The target was immunity protein 8 of a polymorphic toxin system from Roseibium.

Target sequence: MTGKLYVVRWEFSYAGNGFQPIFDIREIPPADDLTMLARLTINDTGKFYGDDFGITILCGRDRYNVRQSGKQKASWKFIKCERFDPDEVEAQILALVDRCASDRFEQWMDCLRKHFNWEYEGMKPAPY

Starting nanobody, numbered sequentially along the chain: EVQLVESGGGLVQAGGSLRLSCVASGILTDDMFLAWYRQPPGNERDWVATIWADLTFYADSVKGRFTVSRDNAKNTLYLQMNSLEPEDTATYYCWDAFRKIWGQGTLVTVSS

Backbone model:
């Protein structure tokens, strides 16, 4: 694969603070348990634009609040960690993004939509 | 464009119950972070509850009294409010945390 993907913007929020946005993962307070939404702007140019993709980070005991039932597991896009470590979480996110790298837009977009929540997923045009 | 519309607010006596609904104009999926906030008169919006997949989260002030849920087939988020207190009087909003979209709000008034 010759293409590269870039995360050009990071935004985090967690349930413990009413989902107030945090733009640097290293500003998140240390916690034994964490449920965090990561919102990423991703593209193949490195420029500051593009669609947003979401993934949930579950650390500590919060890893056990999600049950893998007969439902489709792919509808719950998340990373589990025993303890919140911002460097490790960042590395895991970048590894997922790097796995989707392709020089073809349709290929990397389809791959990202399998591993992340695309901001326009399931949306219909307004009826106007 | 996704829109969120709340309903089910009204006047209720202390100790009573209400169920709020939030209908989305788009398709809801299990992996959306959906939340309820409330804004008491003259105050800031306060977080109430969040649902993502099978996970639910609650502010301390409502734990044990409120239950958040959703029905993806109906594109609807719910907030069941039991044992209501006058301090629960507020405009209640639903919120899509990822898309950062607010509903218009529905007023709940709890009389003593």
């Amino acid at each position: 694969m010759t293409g590269k993907l870039y995360v050009v913007r990071w935004e985090f929020s967690y349930a413990g603070n009413g989902f107030q946005p945090i733009f640097d993962i290293r500003e998140i307070p240390p916690a034994d348990d964490l449920t965090m939404l990561a919102r990423l702007t991703i593209n193949d140019t490195g420029k500051f634009y593009g669609d947003d993709f979401g993934i949930t980070i579950l650390c500590g005991r919060d890893r056990y609040n999600v049950r893998q039932s007969g439902k489709q597991k792919a509808s719950w896009k998340f990373i589990k960690c025993e303890r919140f470590d911002p460097d490790e979480v960042e590395a895991q996110i970048l590894a997922l993004v790097d796995r989707c790298a392709s020089d073809r837009f349709e290929q990397w977009m389809d791959c990202l939509r399998k591993h992340f929540n695309w901001e326009y997923e399931g949306m219909k045009p307004a009826p106007y | 464009e996704v829109q969120l519309v709340e309903s089910g607010g009204g006047l209720v006596q202390a100790g009573g119950s209400l169920r709020l609904s939030c209908v989305a104009s788009g398709i809801l999926t299990d992996d959306m972070f959906l939340a309820w906030y409330r804004q008491p008169p003259g105050n800031e919006r306060d977080w109430v509850a969040t649902i993502w997949a099978d996970l639910t989260f609650y502010a301390d002030s409502v734990k044990g009294r409120f239950t958040v849920s959703r029905d993806n087939a109906k594109n609807t988020l719910y907030l069941q409010m039991n044992s209501l207190e006058p301090e629960d009087t507020a405009t209640y909003y639903c919120w899509d945390a990822f898309r950062k979209i607010w509903g218009q709000g529905t007023l709940v008034t709890v009389s003593s």

Every structure and every effect on binding described here was predicted by computation, and none was measured.

The first candidate changed arginine 99 to isoleucine in the binder's CDR3 loop, and predicted affinity moved downward. Arg99 had hydrogen-bonded to the backbone of target Glu119 and rested against target Met123. An isoleucine side chain cannot donate such a bond, which may explain the loss, although the variant could not be placed reliably on the target. The starting design remained the current lead.

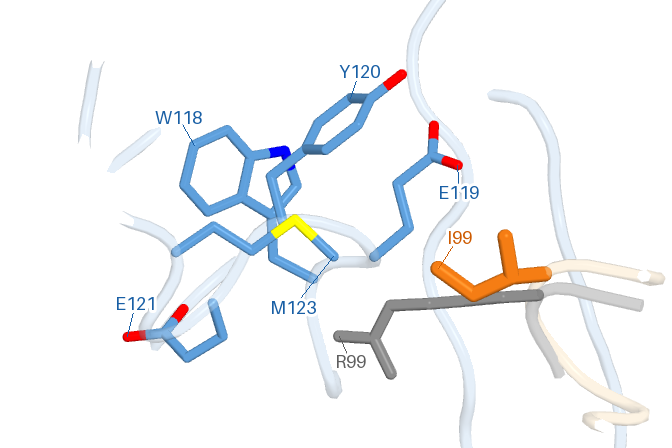
Arginine 99 to isoleucine, with the old side chain in gray, the new one in orange, and target residues including Glu119 and Met123 in blue. Only one of the repeated predictions is pictured each time, with dashes for its possible hydrogen bonds; the text goes by what most predictions agree on, which may be fewer bonds.

A candidate combining phenylalanine 57 to tryptophan in CDR2 with phenylalanine 98 to tyrosine in CDR3 looked like a better binder than the current lead in the prediction. The larger Trp57 kept its hold on target Ala15 and Thr35 and also reached Phe19. Tyr98 preserved a backbone hydrogen bond to target Arg39, though it packed less broadly than phenylalanine. Elsewhere, binder Asp31 gained a bond to the backbone of target Lys77, while binder Arg99 lost its bond to target Glu119. Neither change could be credited alone, and both were carried forward.

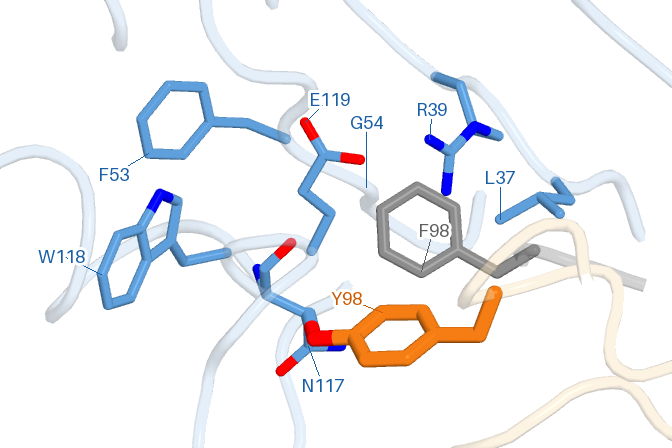
Phenylalanine 98 to tyrosine, among target Arg39, Gly54, Asn117 and their neighbors.

Changing leucine 55 to glutamine in CDR2 seemed to diminish predicted affinity. Leu55 had lain against target Thr35 and Asn65, whereas glutamine met only Asn65, and the bond from binder Asp31 to target Lys77 also disappeared. A polar amide was probably a poorer partner for the threonine's methyl group. Leucine stayed.

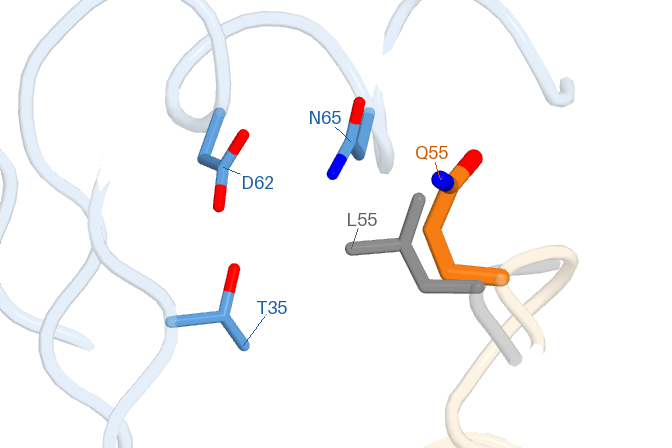
Leucine 55 to glutamine, beside target Thr35, Asp62 and Asn65.

For phenylalanine 33 to methionine in CDR1, the computed effect on binding was strongly unfavorable. The ring had covered a largely nonpolar patch made of target Phe19, Thr35, Leu37 and Thr56. The methionine variant gave no trustworthy complex, so it can only be inferred that a slender, flexible chain was a poor substitute for a broad, rigid ring. The change was dropped.

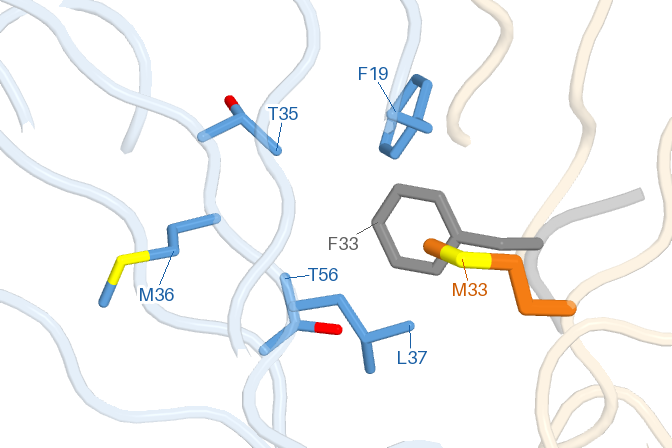
Phenylalanine 33 to methionine, with target Phe19, Thr35, Leu37 and Thr56.

The next candidate paired aspartate 31 to threonine in CDR1 with tyrosine 98 to phenylalanine, and its predicted affinity was diminished versus the current lead. Asp31 had touched target Trp76 and hydrogen-bonded to target Asn117 and the Lys77 backbone. Threonine merely leaned on target Gln72 and Asn117. Phe98 recovered its broad packing, while binder Trp57 parted from target Phe19. The missing hydrogen bonds were a plausible cause, but the pairing left this open, and neither change was kept.

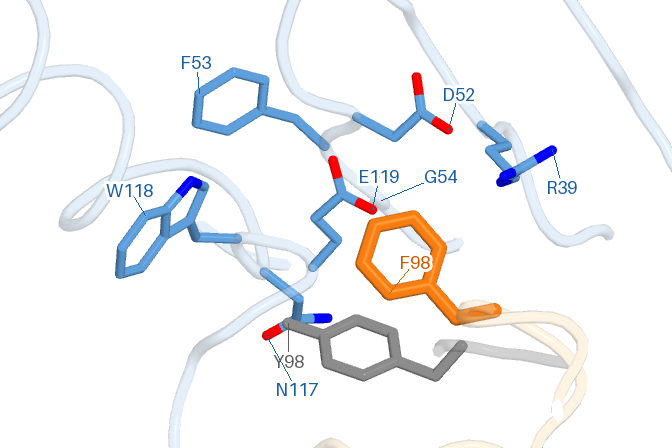
Tyrosine 98 to phenylalanine, among target Arg39, Asp52 to Gly54, and Asn117 to Glu119.

Under threonine 29 to aspartate and aspartate 31 to glutamate, both in CDR1, predicted affinity moved sharply downward. Thr29 had made no lasting contact with the target, whereas Asp31 had bonded to target Lys77 and Asn117. A longer side chain may have misplaced the carboxylate, or the added negative charge may have been unwelcome. No dependable structure emerged to distinguish these explanations, and the current lead stood.

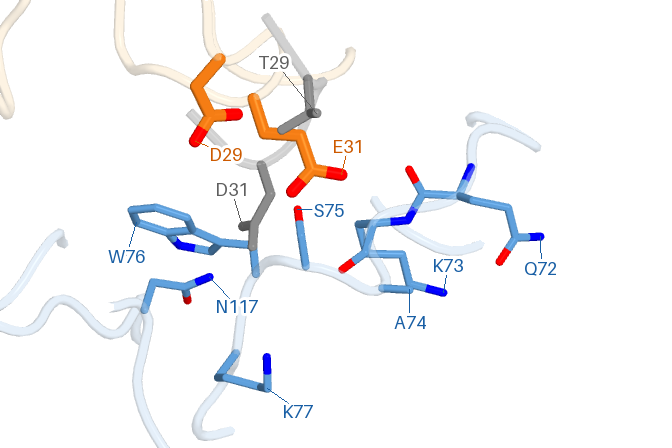
Threonine 29 to aspartate and aspartate 31 to glutamate, near target Trp76, Lys77 and Asn117.

The candidate with alanine 97 to isoleucine in CDR3 looked, as modelled, like a far better binder than the current lead. Alanine had only grazed target Leu37 and Arg39, but the branched isoleucine reached target Phe19, probably filling spare room beside a hydrophobic surface. Other contacts adjusted: binder Tyr37 gained a hydrogen bond to the backbone of target Gly18, while binder Asp31 lost its bond to target Lys77. This candidate became the current lead.

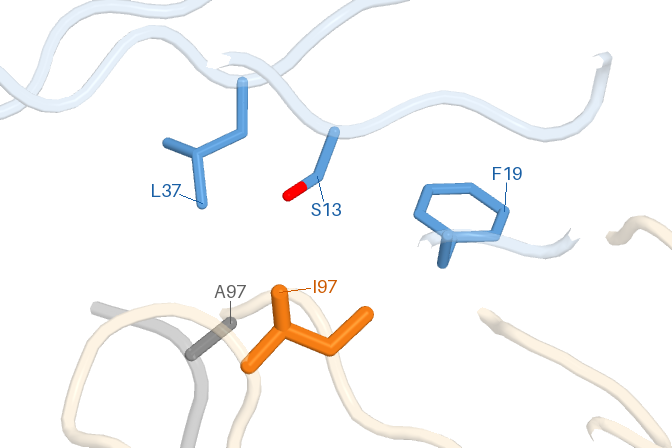
Alanine 97 to isoleucine, with target Ser13, Phe19 and Leu37.

Tyrosine 98 to phenylalanine, now made alone, seemed to enhance predicted affinity. Tyrosine had hydrogen-bonded to the target backbone at Asp52, Gly54, Asn117 and Glu119. Phenylalanine gave up those bonds, but packed against the same residues and target Trp118 while keeping its backbone bond to target Arg39. Binder Asp31 regained its bond to target Lys77, and binder Trp52 formed one to target Thr56. Burying a hydroxyl means stripping it of water, a cost that its bonds may not have repaid in this setting. The change was carried forward.

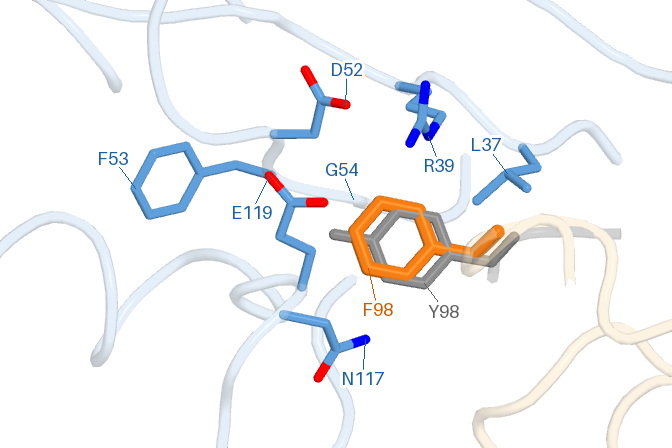
Tyrosine 98 to phenylalanine, with target Arg39, Asp52, Gly54, Asn117 and Glu119.

For phenylalanine 33 to tyrosine in CDR1 together with aspartate 54 to threonine in CDR2, the computed effect on binding was essentially null. Tyr33 stayed against target Phe19 and Leu37 and hydrogen-bonded to target Thr56, which lost its bond to binder Trp52. Asp54 had made a hydrogen bond to target Ser69 and a salt bridge to target Lys71, whereas threonine only brushed the surface. Either those polar contacts were worth little or gains elsewhere offset them. The current lead was retained.

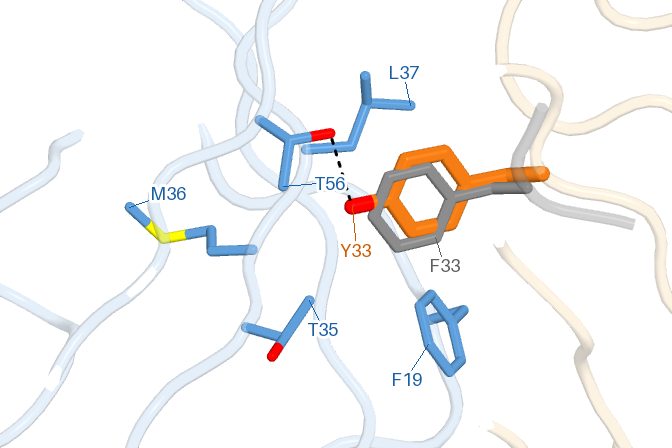
Phenylalanine 33 to tyrosine, with target Phe19, Leu37 and Thr56.

With isoleucine 97 to alanine and lysine 100 to glycine, both in CDR3, predicted affinity was greatly diminished versus the current lead. Ala97 made a backbone hydrogen bond to target Arg39 but surrendered the packing against target Phe19 and Leu37. Glycine removed a positive charge from near target Arg9 and Arg39, but also removed a salt bridge to target Glu11. The earlier gain from Ile97 suggested that its removal mattered, though the lysine's share was unknown. Both changes were discarded.

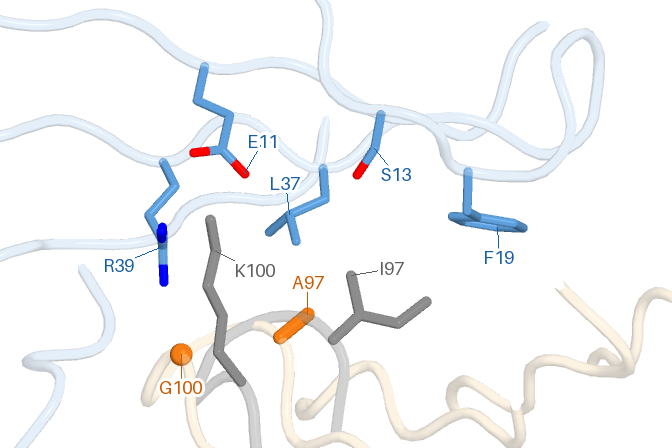
Isoleucine 97 to alanine and lysine 100 to glycine, with target Glu11, Phe19, Leu37 and Arg39.

Under aspartate 30 to proline and aspartate 31 to isoleucine in CDR1, modelled affinity moved steeply downward. Both aspartates had rested against target Trp76, which their replacements scarcely reached, and the hydrogen bonds to target Lys77 and Asn117 vanished. The binder shifted on the target, drawing its Trp52 away from target Leu58 and Val66. Lost polar bonds and proline's constraint on the loop could each have contributed. The candidate was set aside.

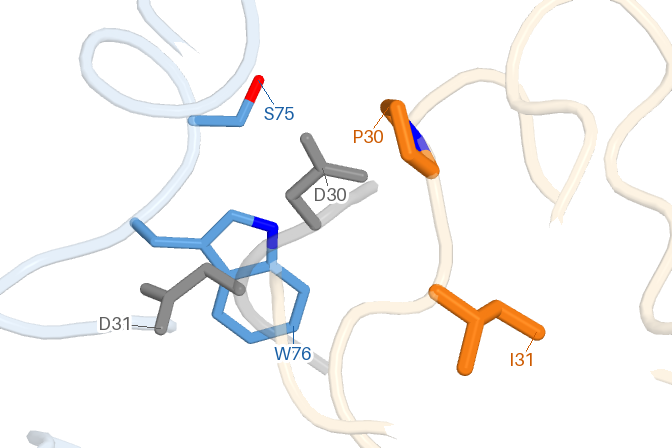
Aspartate 30 to proline and aspartate 31 to isoleucine near target Ser75 and Trp76, with the old binder laid onto the new pose.

The candidate with tryptophan 57 to phenylalanine in CDR2 looked in the prediction like neither a better nor a worse binder than the current lead. Both rings contacted target Ala15, Phe19 and Thr35, so the smaller aromatic apparently sufficed in this background. Trp57 was kept.

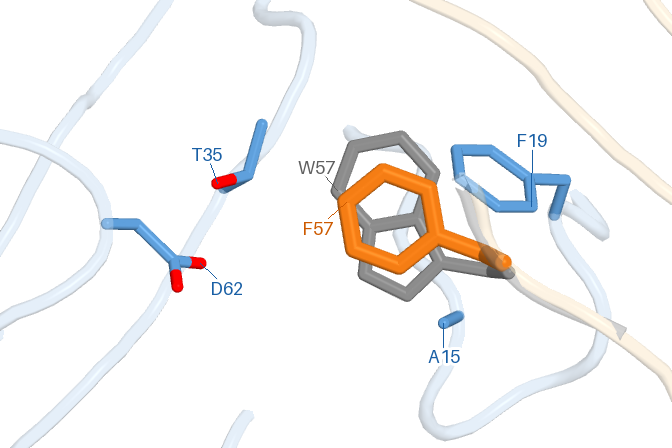
Tryptophan 57 to phenylalanine, with target Ala15, Phe19 and Thr35.

Changing aspartate 30 to leucine and aspartate 31 to leucine seemed to diminish predicted affinity severely. Neither leucine settled against the target, so these CDR1 positions lost their packing with target Trp76 and their bonds to target Lys77 and Asn117. Binder Asp54 also lost its bond to target Ser69. Despite the nearby tryptophan, this edge of the site appeared to prefer hydrogen-bond acceptors to hydrocarbon. The aspartates stayed.

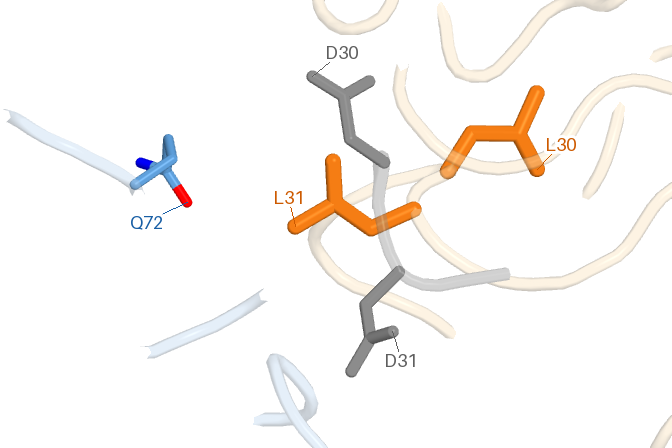
Aspartate 30 to leucine and aspartate 31 to leucine near target Gln72, with the old binder laid onto the new pose.

For phenylalanine 33 to leucine in CDR1, the expected effect on binding was strongly unfavorable. Leucine still met target Phe19 and Leu37 but fell short of Thr35 and Thr56. The neighboring CDR2 loosened too, losing hydrogen bonds to target Thr56 and Ser69. As with methionine, hydrophobicity alone seemed unable to replace the ring, and the change was rejected.

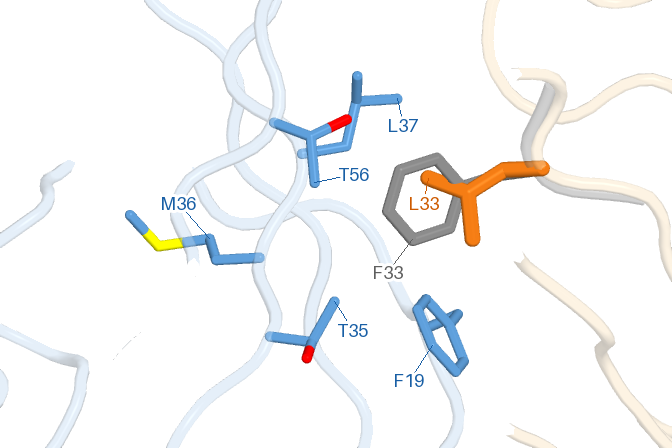
Phenylalanine 33 to leucine, with target Phe19, Thr35, Leu37 and Thr56.

With tryptophan 52 to valine in CDR2, computed affinity was diminished versus the current lead. The indole had spanned target Thr35, Thr56, Leu58, Val66 and Trp76 and hydrogen-bonded to Thr56. Valine reached only Trp76 and was presumably too small to cover this wide surface. Tryptophan remained.

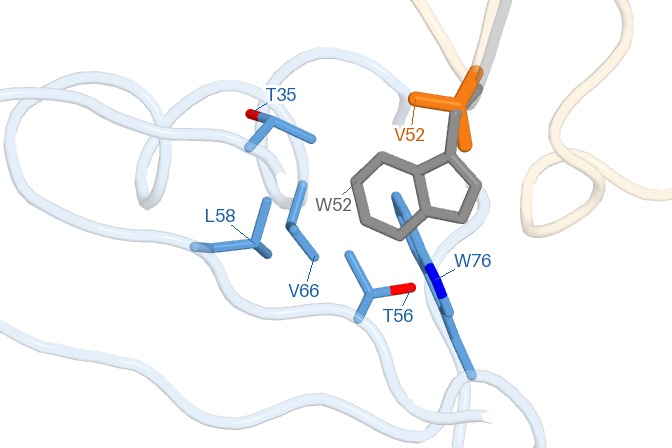
Tryptophan 52 to valine, with target Thr35, Thr56, Leu58, Val66 and Trp76.

Under phenylalanine 33 to tyrosine alone, predicted affinity did not move appreciably. The ring again lay against target Phe19 and Leu37, though no longer against Thr35. Target Thr56 bonded to the new tyrosine instead of binder Trp52, an apparently even exchange. The current lead was unchanged.

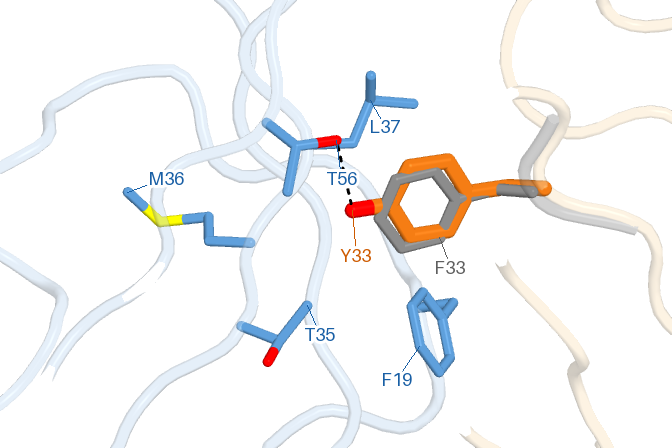
Phenylalanine 33 to tyrosine, with target Phe19, Thr35, Leu37 and Thr56.

The best design overall differed from the start by phenylalanine 57 to tryptophan and alanine 97 to isoleucine. It was predicted to bind far better than the starting nanobody, and its interface was modelled with confidence.

Final sequence: EVQLVESGGGLVQAGGSLRLSCVASGILTDDMFLAWYRQPPGNERDWVATIWADLTWYADSVKGRFTVSRDNAKNTLYLQMNSLEPEDTATYYCWDIFRKIWGQGTLVTVSS

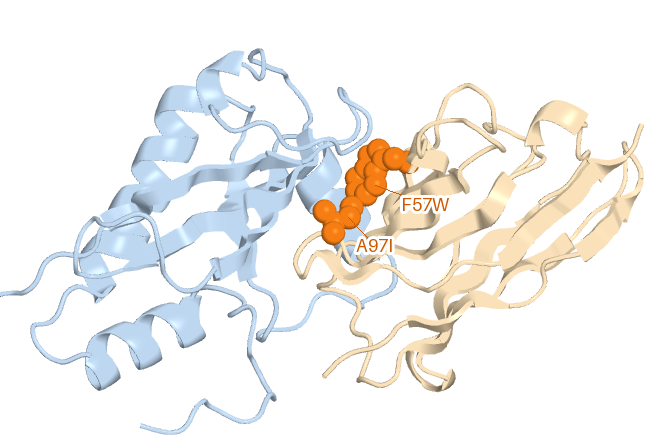
The whole final complex, with the target in pale blue, the binder in pale orange, and the side chains that differ from the start as orange spheres.

The predictions favored a binder that covered the target's hydrophobic patch at Phe19 and Leu37. On the binder, this called for isoleucine over alanine at position 97, the clearest single gain, and for phenylalanine or tyrosine at 33. In CDR2 they favored tryptophan at 52 and leucine at 55, and accepted either tryptophan or phenylalanine at 57. Once Ile97 was present, phenylalanine was preferred at 98, beside target Arg39. Tyrosine there had earlier been part of an improvement, so that preference may depend on its surroundings.

Among the binder's polar residues, the predictions favored keeping Asp31 to accept hydrogen bonds from target Asn117 and the Lys77 backbone. Every candidate that replaced it fared worse, although each carried a second change. The case for binder Asp30 and Lys100 likewise rested on paired changes, while Arg99 was preferred to isoleucine in a direct comparison. The changes to avoid were those that traded the rings at 33 or 52 for nonaromatic chains, put a polar amide at 55, or made the acidic pair at 30 and 31 nonpolar.